User: The target is a DUF4258 domain-containing protein from unclassified Bacteroidota.

Target sequence: MSYQLSEHAQTMINEREIKITWLENTLYHPDKSYKETDNTFHYIKQIKENNNKFLRVIINKDVNPQKIITVFFDRRLK

Starting antibody Fv: VH: EVQLVESGGVLVKPGGSLKLSCAASGFTFSNNVLSWVRQTPEKRLEWVATISRSGMFKYYTDDVKGRFTVSRDNARNNLFLQMSHLRSEDTGIYYCSRDGDDVDFDFWGRGTTLTVSS VL: DIQMTQSPTSLSVSVGETVTITCRISENVKPSLAWYQQKEGKSPQLLVYAADPLADGVPSRFSGSGSGTQYSLKINSLQSEDFGNYYCQHYYSNRYTFGGGTKVEIK

A model of the two together, with the target as the first chain:
């Protein structure tokens, strides 16, 4: 599956040292996914290797290849 | 109990150099992104620098690029800020902070005061 | 560049009053806006993260709200320990930006 990273998403990956395997497992094998009212798509997965924290990946599918807008560990999810 | 204790702030003349330290305890230091944030005499808060968990990635506010270097020693739980070519506008209280997962600053040290004056 | 405008700059209020502080951001960028409280002589402390959840130990009289370009911090029935400075903070693409601050002081 092809995707591109926004500048912001790349910064989050670098700053938080998010493993690409975590990002791709969240995209391909999410625990939950849904479309938001702003037309972005959200993919969520619990990452056991990072203290069971929940990774959220937000995607704009209106461009080709689809663009990852951001990726972060969502503290609201428990 | 989480603690962040900054030290090294003193009076320095313009053009001078200084290294600030931050000693951390009460959490797994190497699992956390850390930042320096300063507060001006006018009480404005300004982000200075951020360093990734391993120290591989370092980011700086534009005003300090080329003058400041952030670093960390994960074996000794220390964060550092090496400053050079100091200016009067660098005067302030420098806080060591732990970044939260939602890119907030979820714990702040007590601060150390730097004064740059002739 | 993302501009942040925090208002008001100061408030003079009595215990028991309700206070609202506003932070405006020049662009709708999303992942988080945070609020901090700084009491006299102390370091800042996180109150609200991700626009509305309260940090641990923060009293329920505090609430965060907002989305897009406008965010608010509300203090219901202000207590004597709530006097101090309040700051909003936003992050986008390795840049952290603070609002100019709001001083909340006793009338």
């Amino acid at each position: 599956m092809s995707y591109q990273l926004s500048e912001h998403a790349q910064t989050m990956i670098n700053e938080r040292e998010i493993k690409i395997t975590w990002l791709e497992n969240t995209l391909y094998h999410p625990d939950k996914s849904y479309k938001e009212t702003d037309n972005t798509f959200h993919y969520i997965k619990q990452i056991k290797e990072n203290n069971n924290k929940f990774l959220r990946v937000i995607i704009n599918k209106d461009v080709n290849p689809q663009k990852i807008i951001t990726v972060f560990f969502d503290r609201r999810l428990k | 109990e989480v603690q962040l204790v900054e030290s090294g702030g003193v009076l320095v003349k313009p053009g001078g150099s200084l290294k600030l330290s931050c000693a951390a305890s009460g959490f797994t230091f190497s699992n956390n992104v850390l930042s320096w944030v300063r507060q001006t005499p006018e009480k404005r808060l300004e982000w200075v620098a951020t360093i990734s968990r391993s120290g591989m990635f370092k980011y700086y506010t534009d005003d300090v690029k080329g003058r400041f270097t952030v670093s960390r020693d994960n074996a000794r739980n220390n964060l550092f800020l090496q400053m050079s070519h100091l200016r009067s506008e660098d005067t302030g209280i420098y806080y060591c902070s732990r970044d939260g997962d939602d890119v907030d600053f979820d714990f702040w040290g007590r601060g150390t005061t730097l004064t740059v004056s002739s | 560049d993302i501009q942040m405008t925090q208002s008001p700059t100061s408030l003079s209020v009595s215990v028991g009053e309700t206070v609202t502080i506003t932070c405006r951001i020049s662009e709708n960028v999303k992942p988080s806006l945070a609020w901090y409280q700084q009491k006299e002589g102390k370091s800042p402390q996180l109150l609200v993260y991700a626009a509305d959840p309260l940090a641990d130990g923060v009293p329920s009289r505090f609430s965060g709200s907002g989305s897009g370009t406008q965010y608010s911090l509300k203090i219901n029935s202000l207590q004597s320990e709530d006097f101090g400075n309040y700051y909003c903070q936003h992050y986008y693409s390795n840049r952290y930006t603070f609002g100019g601050g709001t001083k909340v002081e006793i009338k």

Reply: All structures here, and every judgment that a mutation strengthens, weakens or preserves binding, are computed rather than measured.

User: Numbering is sequential along each chain, with H: and L: marking the antibody's heavy and light chains and target residues unprefixed. What do H:Phe57Tyr, H:Asp99Pro and L:Tyr91Val do in the first step?

Reply: The design ranks about the same, so the start remains the parent sequence. H:Tyr57 lies against Asn14 as the phenylalanine does. Proline gives up a salt bridge to Arg16 but also removes a negative charge near Glu15. L:Tyr91 contacts His8, Met12 and Glu15, hydrogen bonding to the last, whereas valine only grazes His8. New hydrogen bonds, from the H:Asp101 and H:Asp102 backbones to Arg16 and from L:Ser93 to Glu7, may offset the losses.

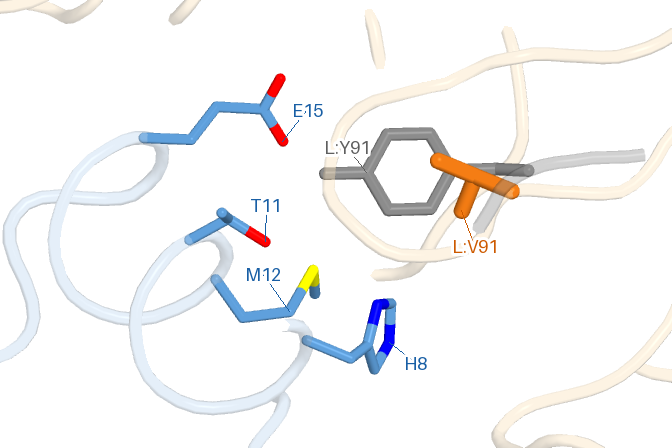
L:Tyr91Val beside His8, Thr11, Met12 and Glu15, with the old side chain gray, the new one orange and target residues blue. Dashes in these pictures mark polar contacts in a single prediction; the description keeps to bonds found in a majority of the models.

User: What about H:Asp101Ser, H:Asp104Glu and L:Tyr92Arg?

Reply: The modelled interface deteriorates sharply, and the antibody can no longer be placed reliably. In the parent sequence, H:Asp101 pairs with Lys53 and rests against Phe73, H:Asp104 pairs with Arg75, and L:Tyr92 contacts His8. Removing an acid from this basic patch is a plausible cause, but the three mutations cannot be separated.

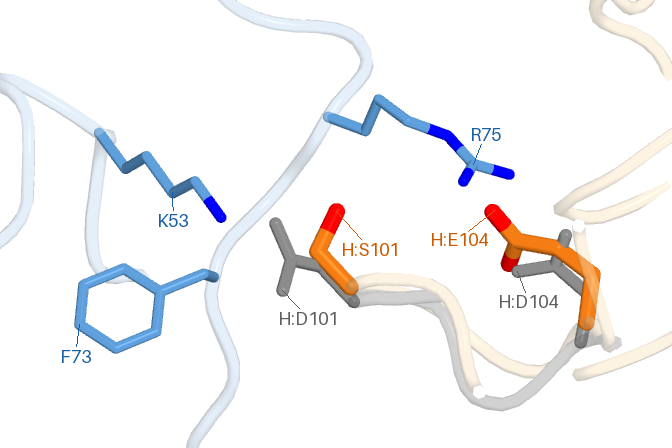
H:Asp101Ser and H:Asp104Glu laid onto the parent pose, near Lys53, Phe73 and Arg75.

User: And L:Tyr91Ser alone?

Reply: It ranks worse. Serine makes no lasting target contact, losing the ring's packing against His8, Met12 and Glu15 along with its hydrogen bond. L:Ser93 gains a hydrogen bond to His8, apparently too little to compensate. The site seems to prefer some nonpolar bulk, although valine is tolerated alongside other mutations.

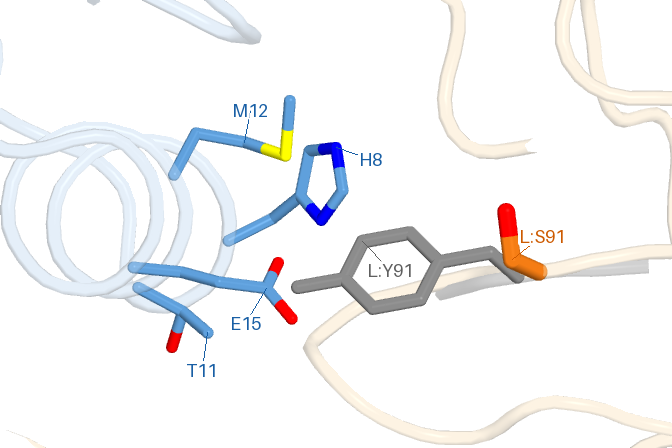
L:Tyr91Ser with His8, Thr11, Met12 and Glu15.

User: How does H:Ser54Phe with L:Tyr91Trp fare?

Reply: The pair is computed to be strongly unfavorable, with no dependable binding geometry. H:Ser54 hydrogen bonds to Glu17 through both backbone and side chain, and phenylalanine lacks the hydroxyl. Tryptophan may be too large for the tyrosine's place against the target helix. Either or both could be responsible.

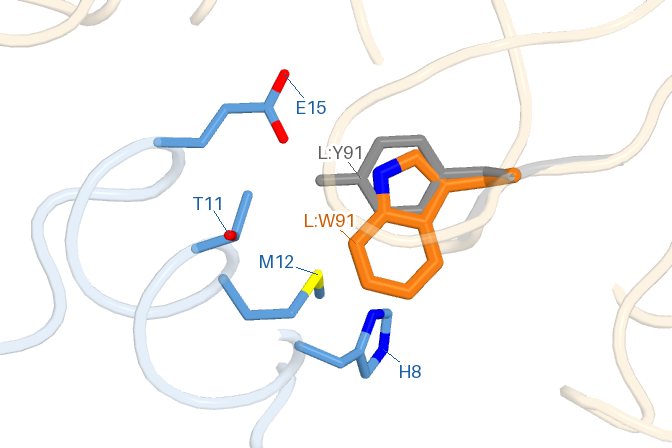
L:Tyr91Trp superimposed on the parent pose, beside His8, Thr11, Met12 and Glu15.

User: What does L:Lys30Thr do?

Reply: It is computed to be neutral and is not kept. This CDR-L1 lysine forms a salt bridge with Asp38, while threonine merely brushes Ile69 and Thr70. That bridge therefore appears to contribute little.

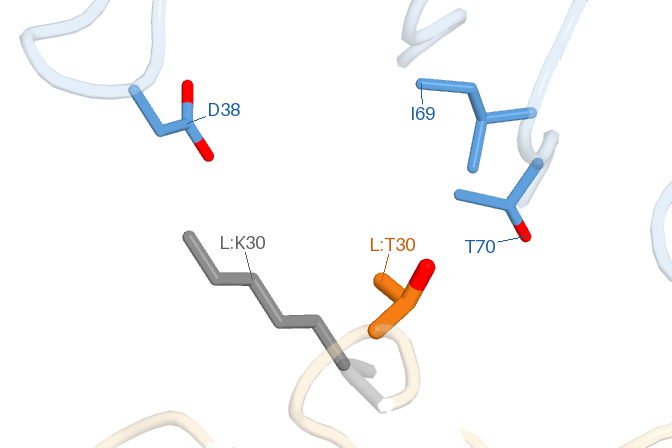
L:Lys30Thr with Asp38, Ile69 and Thr70.

User: And L:Pro53Gly, in CDR-L2?

Reply: The ranking hardly moves, and the parent sequence stays. Glycine loses the proline's contact with Arg76, but L:Tyr49 now lies against that arginine and L:Asp52 forms a salt bridge with it. H:Val103 also gains contact with Arg16, so other residues seem to make up the difference.

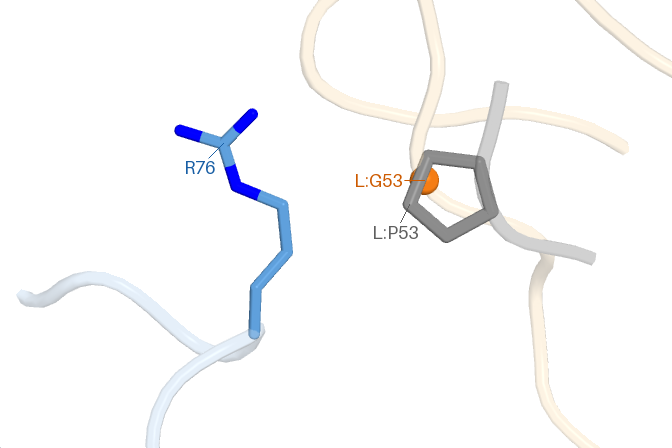
L:Pro53Gly beside Arg76.

User: The next step combines H:Asn31Pro, H:Asp101Ala and H:Asp102Leu. What happens?

Reply: It ranks far worse, and the predicted complex is too uncertain to read. The original H:Asn31 only skims Asn51, but the two CDR-H3 aspartates form salt bridges with Lys53 and Arg75. Nonpolar side chains cannot replace those charge pairs, which probably matters, though proline could also distort CDR-H1.

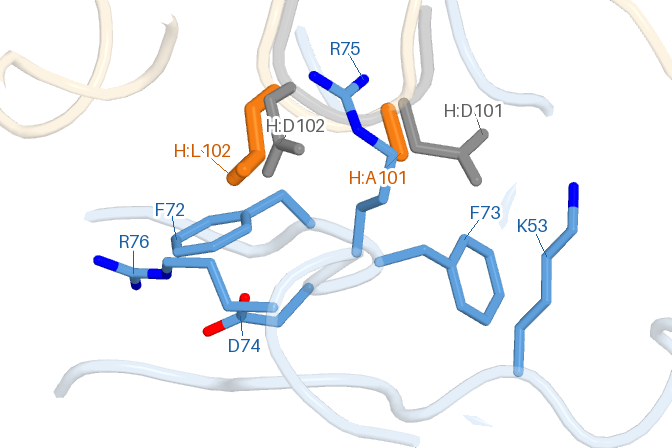
H:Asp101Ala and H:Asp102Leu with Lys53 and the stretch from Phe72 to Arg76.

User: What about H:Arg53Ile and H:Phe57Val in CDR-H2?

Reply: Together they are computed to be highly unfavorable, leaving no trustworthy placement on the target. H:Arg53 hydrogen bonds to the backbone of Arg16 and Glu17, and H:Phe57 covers Asn14. The shorter, beta-branched replacements may lose that reach or alter the loop's shape, but neither is tested alone.

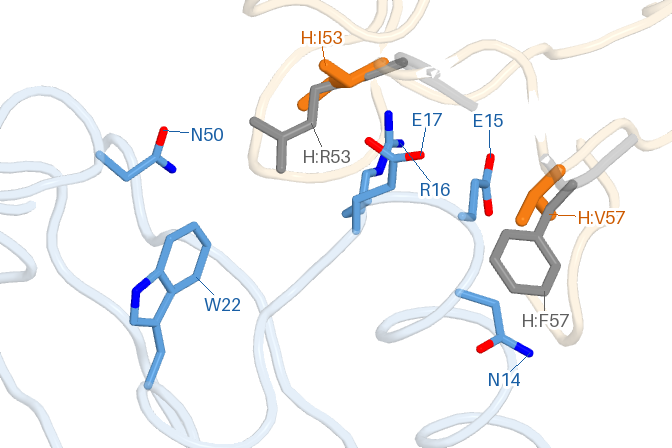
H:Arg53Ile and H:Phe57Val near Asn14, Glu15, Arg16 and Glu17.

User: And H:Met56Lys with H:Gly100Ser?

Reply: The modelled interface improves, and this becomes the parent sequence. H:Lys56, like the methionine, scarcely reaches Glu17. H:Ser100 keeps glycine's backbone hydrogen bond to Arg16 and adds a side-chain one to Arg75. Elsewhere, H:Asp102 gains packing against Phe72 and L:Tyr96 a hydrogen bond to Arg16. The visible changes center on CDR-H3, but the credit belongs to the pair.

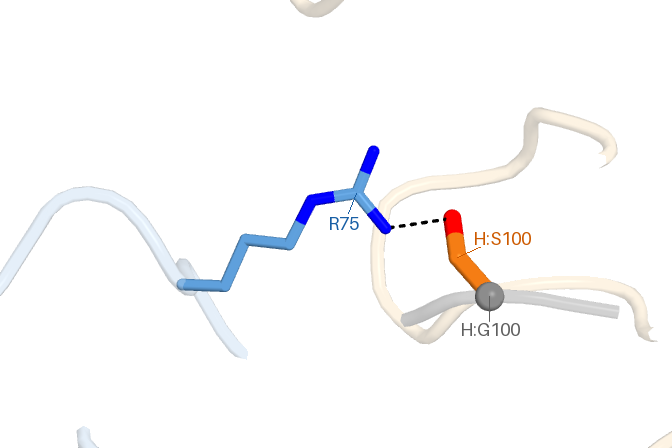
H:Gly100Ser beside Arg75.

User: From there, what do H:Asp101Thr and L:Tyr49Glu do?

Reply: The design ranks much worse, and its docking becomes uncertain. Threonine cannot supply the charge that H:Asp101 offers Lys53. Glutamate might seem suited to Arg75, but it replaces a framework ring that lies against that arginine. Both losses may contribute.

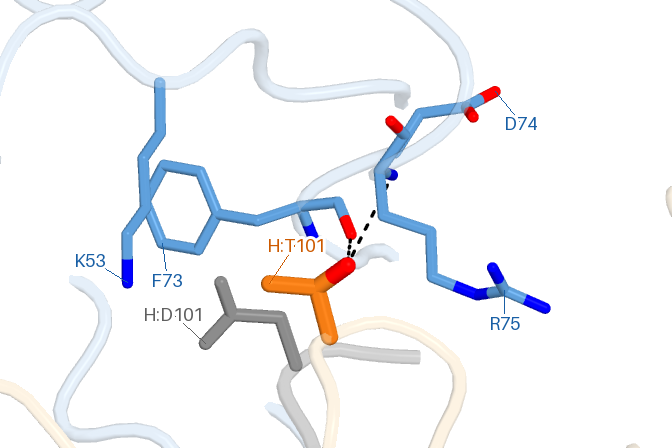
H:Asp101Thr with Lys53, Phe73, Asp74 and Arg75.

User: How about H:Ser100Ala by itself?

Reply: It is computed to be favorable and joins the parent sequence. Alanine keeps the backbone hydrogen bond to Arg16, while Arg75 loses both the serine's hydrogen bond and a salt bridge from H:Asp106. In return, L:Val29 meets His8, and the L:Lys30 backbone hydrogen bonds to His8 and Thr70. The hydroxyl is evidently dispensable. Alanine may favor a loop shape that seats the light chain better, but its own contacts do not explain the gain.

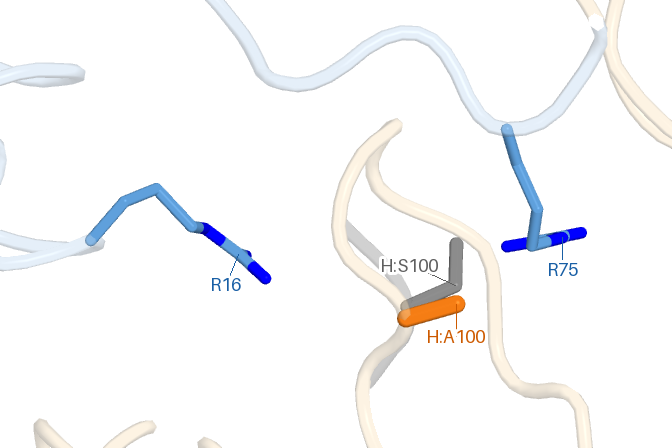
H:Ser100Ala with Arg16 and Arg75.

User: What follows from H:Arg53Lys, H:Lys56Arg and H:Asp101Asn?

Reply: The modelled interface deteriorates greatly, conservative as these mutations look. H:Lys53 loses the arginine's hydrogen bond to the Glu17 backbone, and H:Arg56 remains peripheral. H:Asn101 still touches Phe73 but forms no salt bridge with the target's Lys53. Packing by H:Phe57 on Glu17, H:Asp102 on Phe72 and L:Val29 on His8 also disappears. Since asparagine is close to aspartate in shape, this hints that charge matters at H:101, without isolating it.

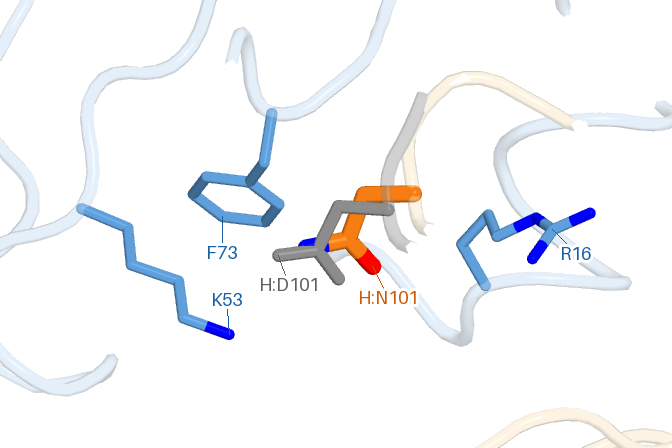
H:Asp101Asn with Arg16, Lys53 and Phe73.

User: And L:Lys30Tyr with L:Pro53Thr?

Reply: This step ranks about level with the parent sequence and is not carried forward. Tyrosine retains the lysine's contact with Ile58, but not its packing against Phe72 or its backbone hydrogen bonds to His8 and Thr70. Threonine meets Arg76 as proline does. Both positions again look tolerant.

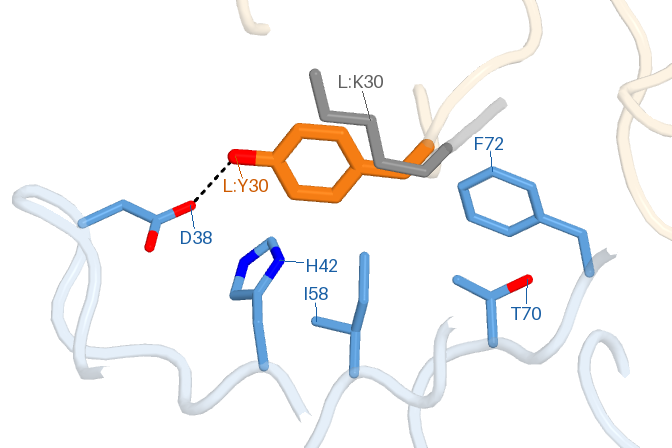
L:Lys30Tyr among Asp38, His42, Ile58, Thr70 and Phe72.

User: What about H:Tyr59Trp and L:Tyr91His?

Reply: They are computed to be very unfavorable. H:Trp59 spreads from Glu15 onto Thr11 and Asn14, but L:His91 holds only His8, letting go of Met12 and Glu15. Around Glu15, H:Val33, H:Ser52 and H:Arg53 gain contacts while H:Thr50 loses its own, and H:Asp99 loses a backbone hydrogen bond to Arg16. A larger ring on one side and a smaller, more polar one on the other may shift the helix into a poorer fit.

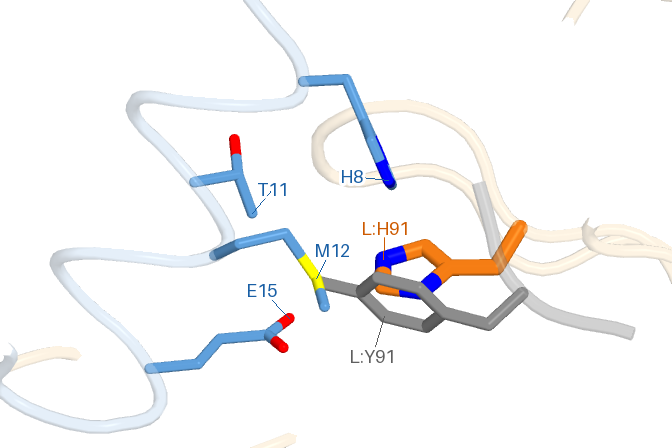
L:Tyr91His facing His8, Thr11, Met12 and Glu15.

User: How do H:Ser52Gly and L:Lys30Tyr fare together?

Reply: The combination ranks worse. Glycine loses the serine's hydrogen bond and packing with Glu17, and H:Phe57 also slips off that glutamate. L:Tyr30 again keeps only Ile58. Because the same tyrosine is tolerated in an earlier step, the missing serine side chain is the likelier cause.

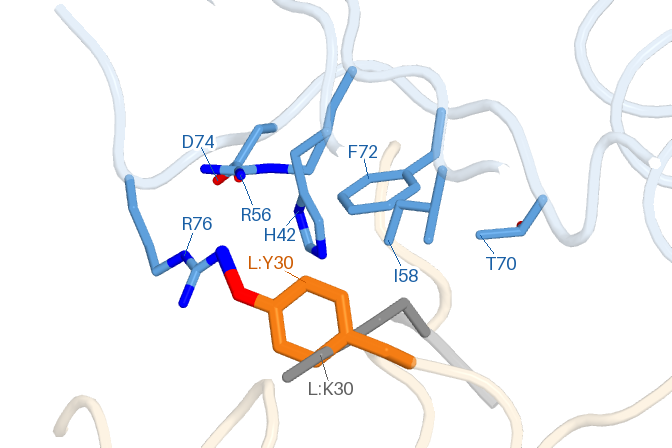
L:Lys30Tyr with nearby His42, Ile58, Thr70 and Phe72.

User: And H:Arg53Leu, H:Asp102Glu and L:Tyr91Phe?

Reply: The modelled interface improves, and all three are kept. H:Leu53 trades the arginine's hydrogen bond for packing against Arg16 and Glu17, and bonds to Glu17 through its own backbone. The longer H:Glu102 preserves the Phe72 contact and Arg75 salt bridge, adds a hydrogen bond to the Arg75 backbone, and touches Asp74 despite their like charges. L:Phe91 still covers His8, Met12 and Glu15 without the hydroxyl's hydrogen bond. Elsewhere, H:Tyr59 gains contacts with Thr11 and Asn14, while some packing is lost, including that of L:Ala50 against Arg76. A closer fit may explain the gain, but no single mutation can be credited.

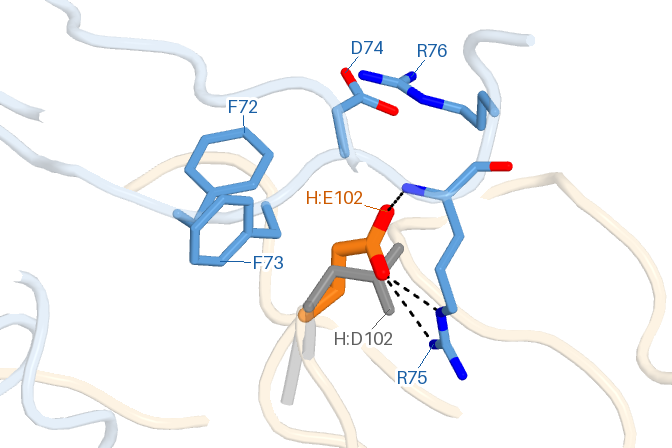
H:Asp102Glu alongside Phe72, Phe73, Asp74, Arg75 and Arg76.

User: Which design is best overall?

Reply: The one from that step, which ranks far better than the start and has a confidently predicted interface. It carries H:Arg53Leu, H:Met56Lys, H:Gly100Ala, H:Asp102Glu and L:Tyr91Phe.

Final sequence: VH: EVQLVESGGVLVKPGGSLKLSCAASGFTFSNNVLSWVRQTPEKRLEWVATISLSGKFKYYTDDVKGRFTVSRDNARNNLFLQMSHLRSEDTGIYYCSRDADEVDFDFWGRGTTLTVSS VL: DIQMTQSPTSLSVSVGETVTITCRISENVKPSLAWYQQKEGKSPQLLVYAADPLADGVPSRFSGSGSGTQYSLKINSLQSEDFGNYYCQHFYSNRYTFGGGTKVEIK

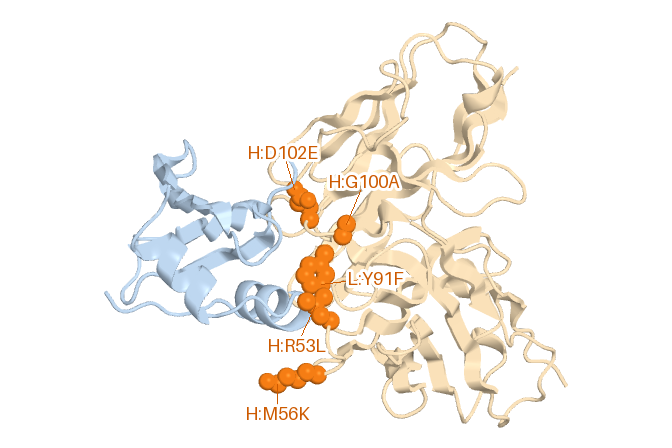
The whole final complex, with the target pale blue, the antibody pale orange and side chains that differ from the start as orange spheres.

User: What does this target want from a binder?

Reply: The predictions favor an acidic CDR-H3 against the target's basic residues: H:Asp101 for Lys53, and H:Glu102, H:Asp104 and H:Asp106 for Arg75. Every design replacing H:Asp101 ranks far worse, although each carries other mutations too. At H:100, whose backbone bonds to Arg16, alanine is preferred over serine.

Against the helix bearing His8, Met12 and Glu15, they favor phenylalanine or tyrosine at L:91. Serine there is unfavorable, valine is tolerated in one combination, and histidine and tryptophan appear only in much poorer designs. Around Glu17, they favor the small hydroxyl side chains of H:Ser52 and H:Ser54, with leucine or arginine at H:53, while the rings of H:Phe57 and H:Tyr59 meet the adjoining helix.

L:30 and L:53 leave room for variation. What the predictions argue against is neutralizing the acids facing Lys53 and Arg75, removing the serines that hold Glu17, or giving up the packing at L:91 without compensation.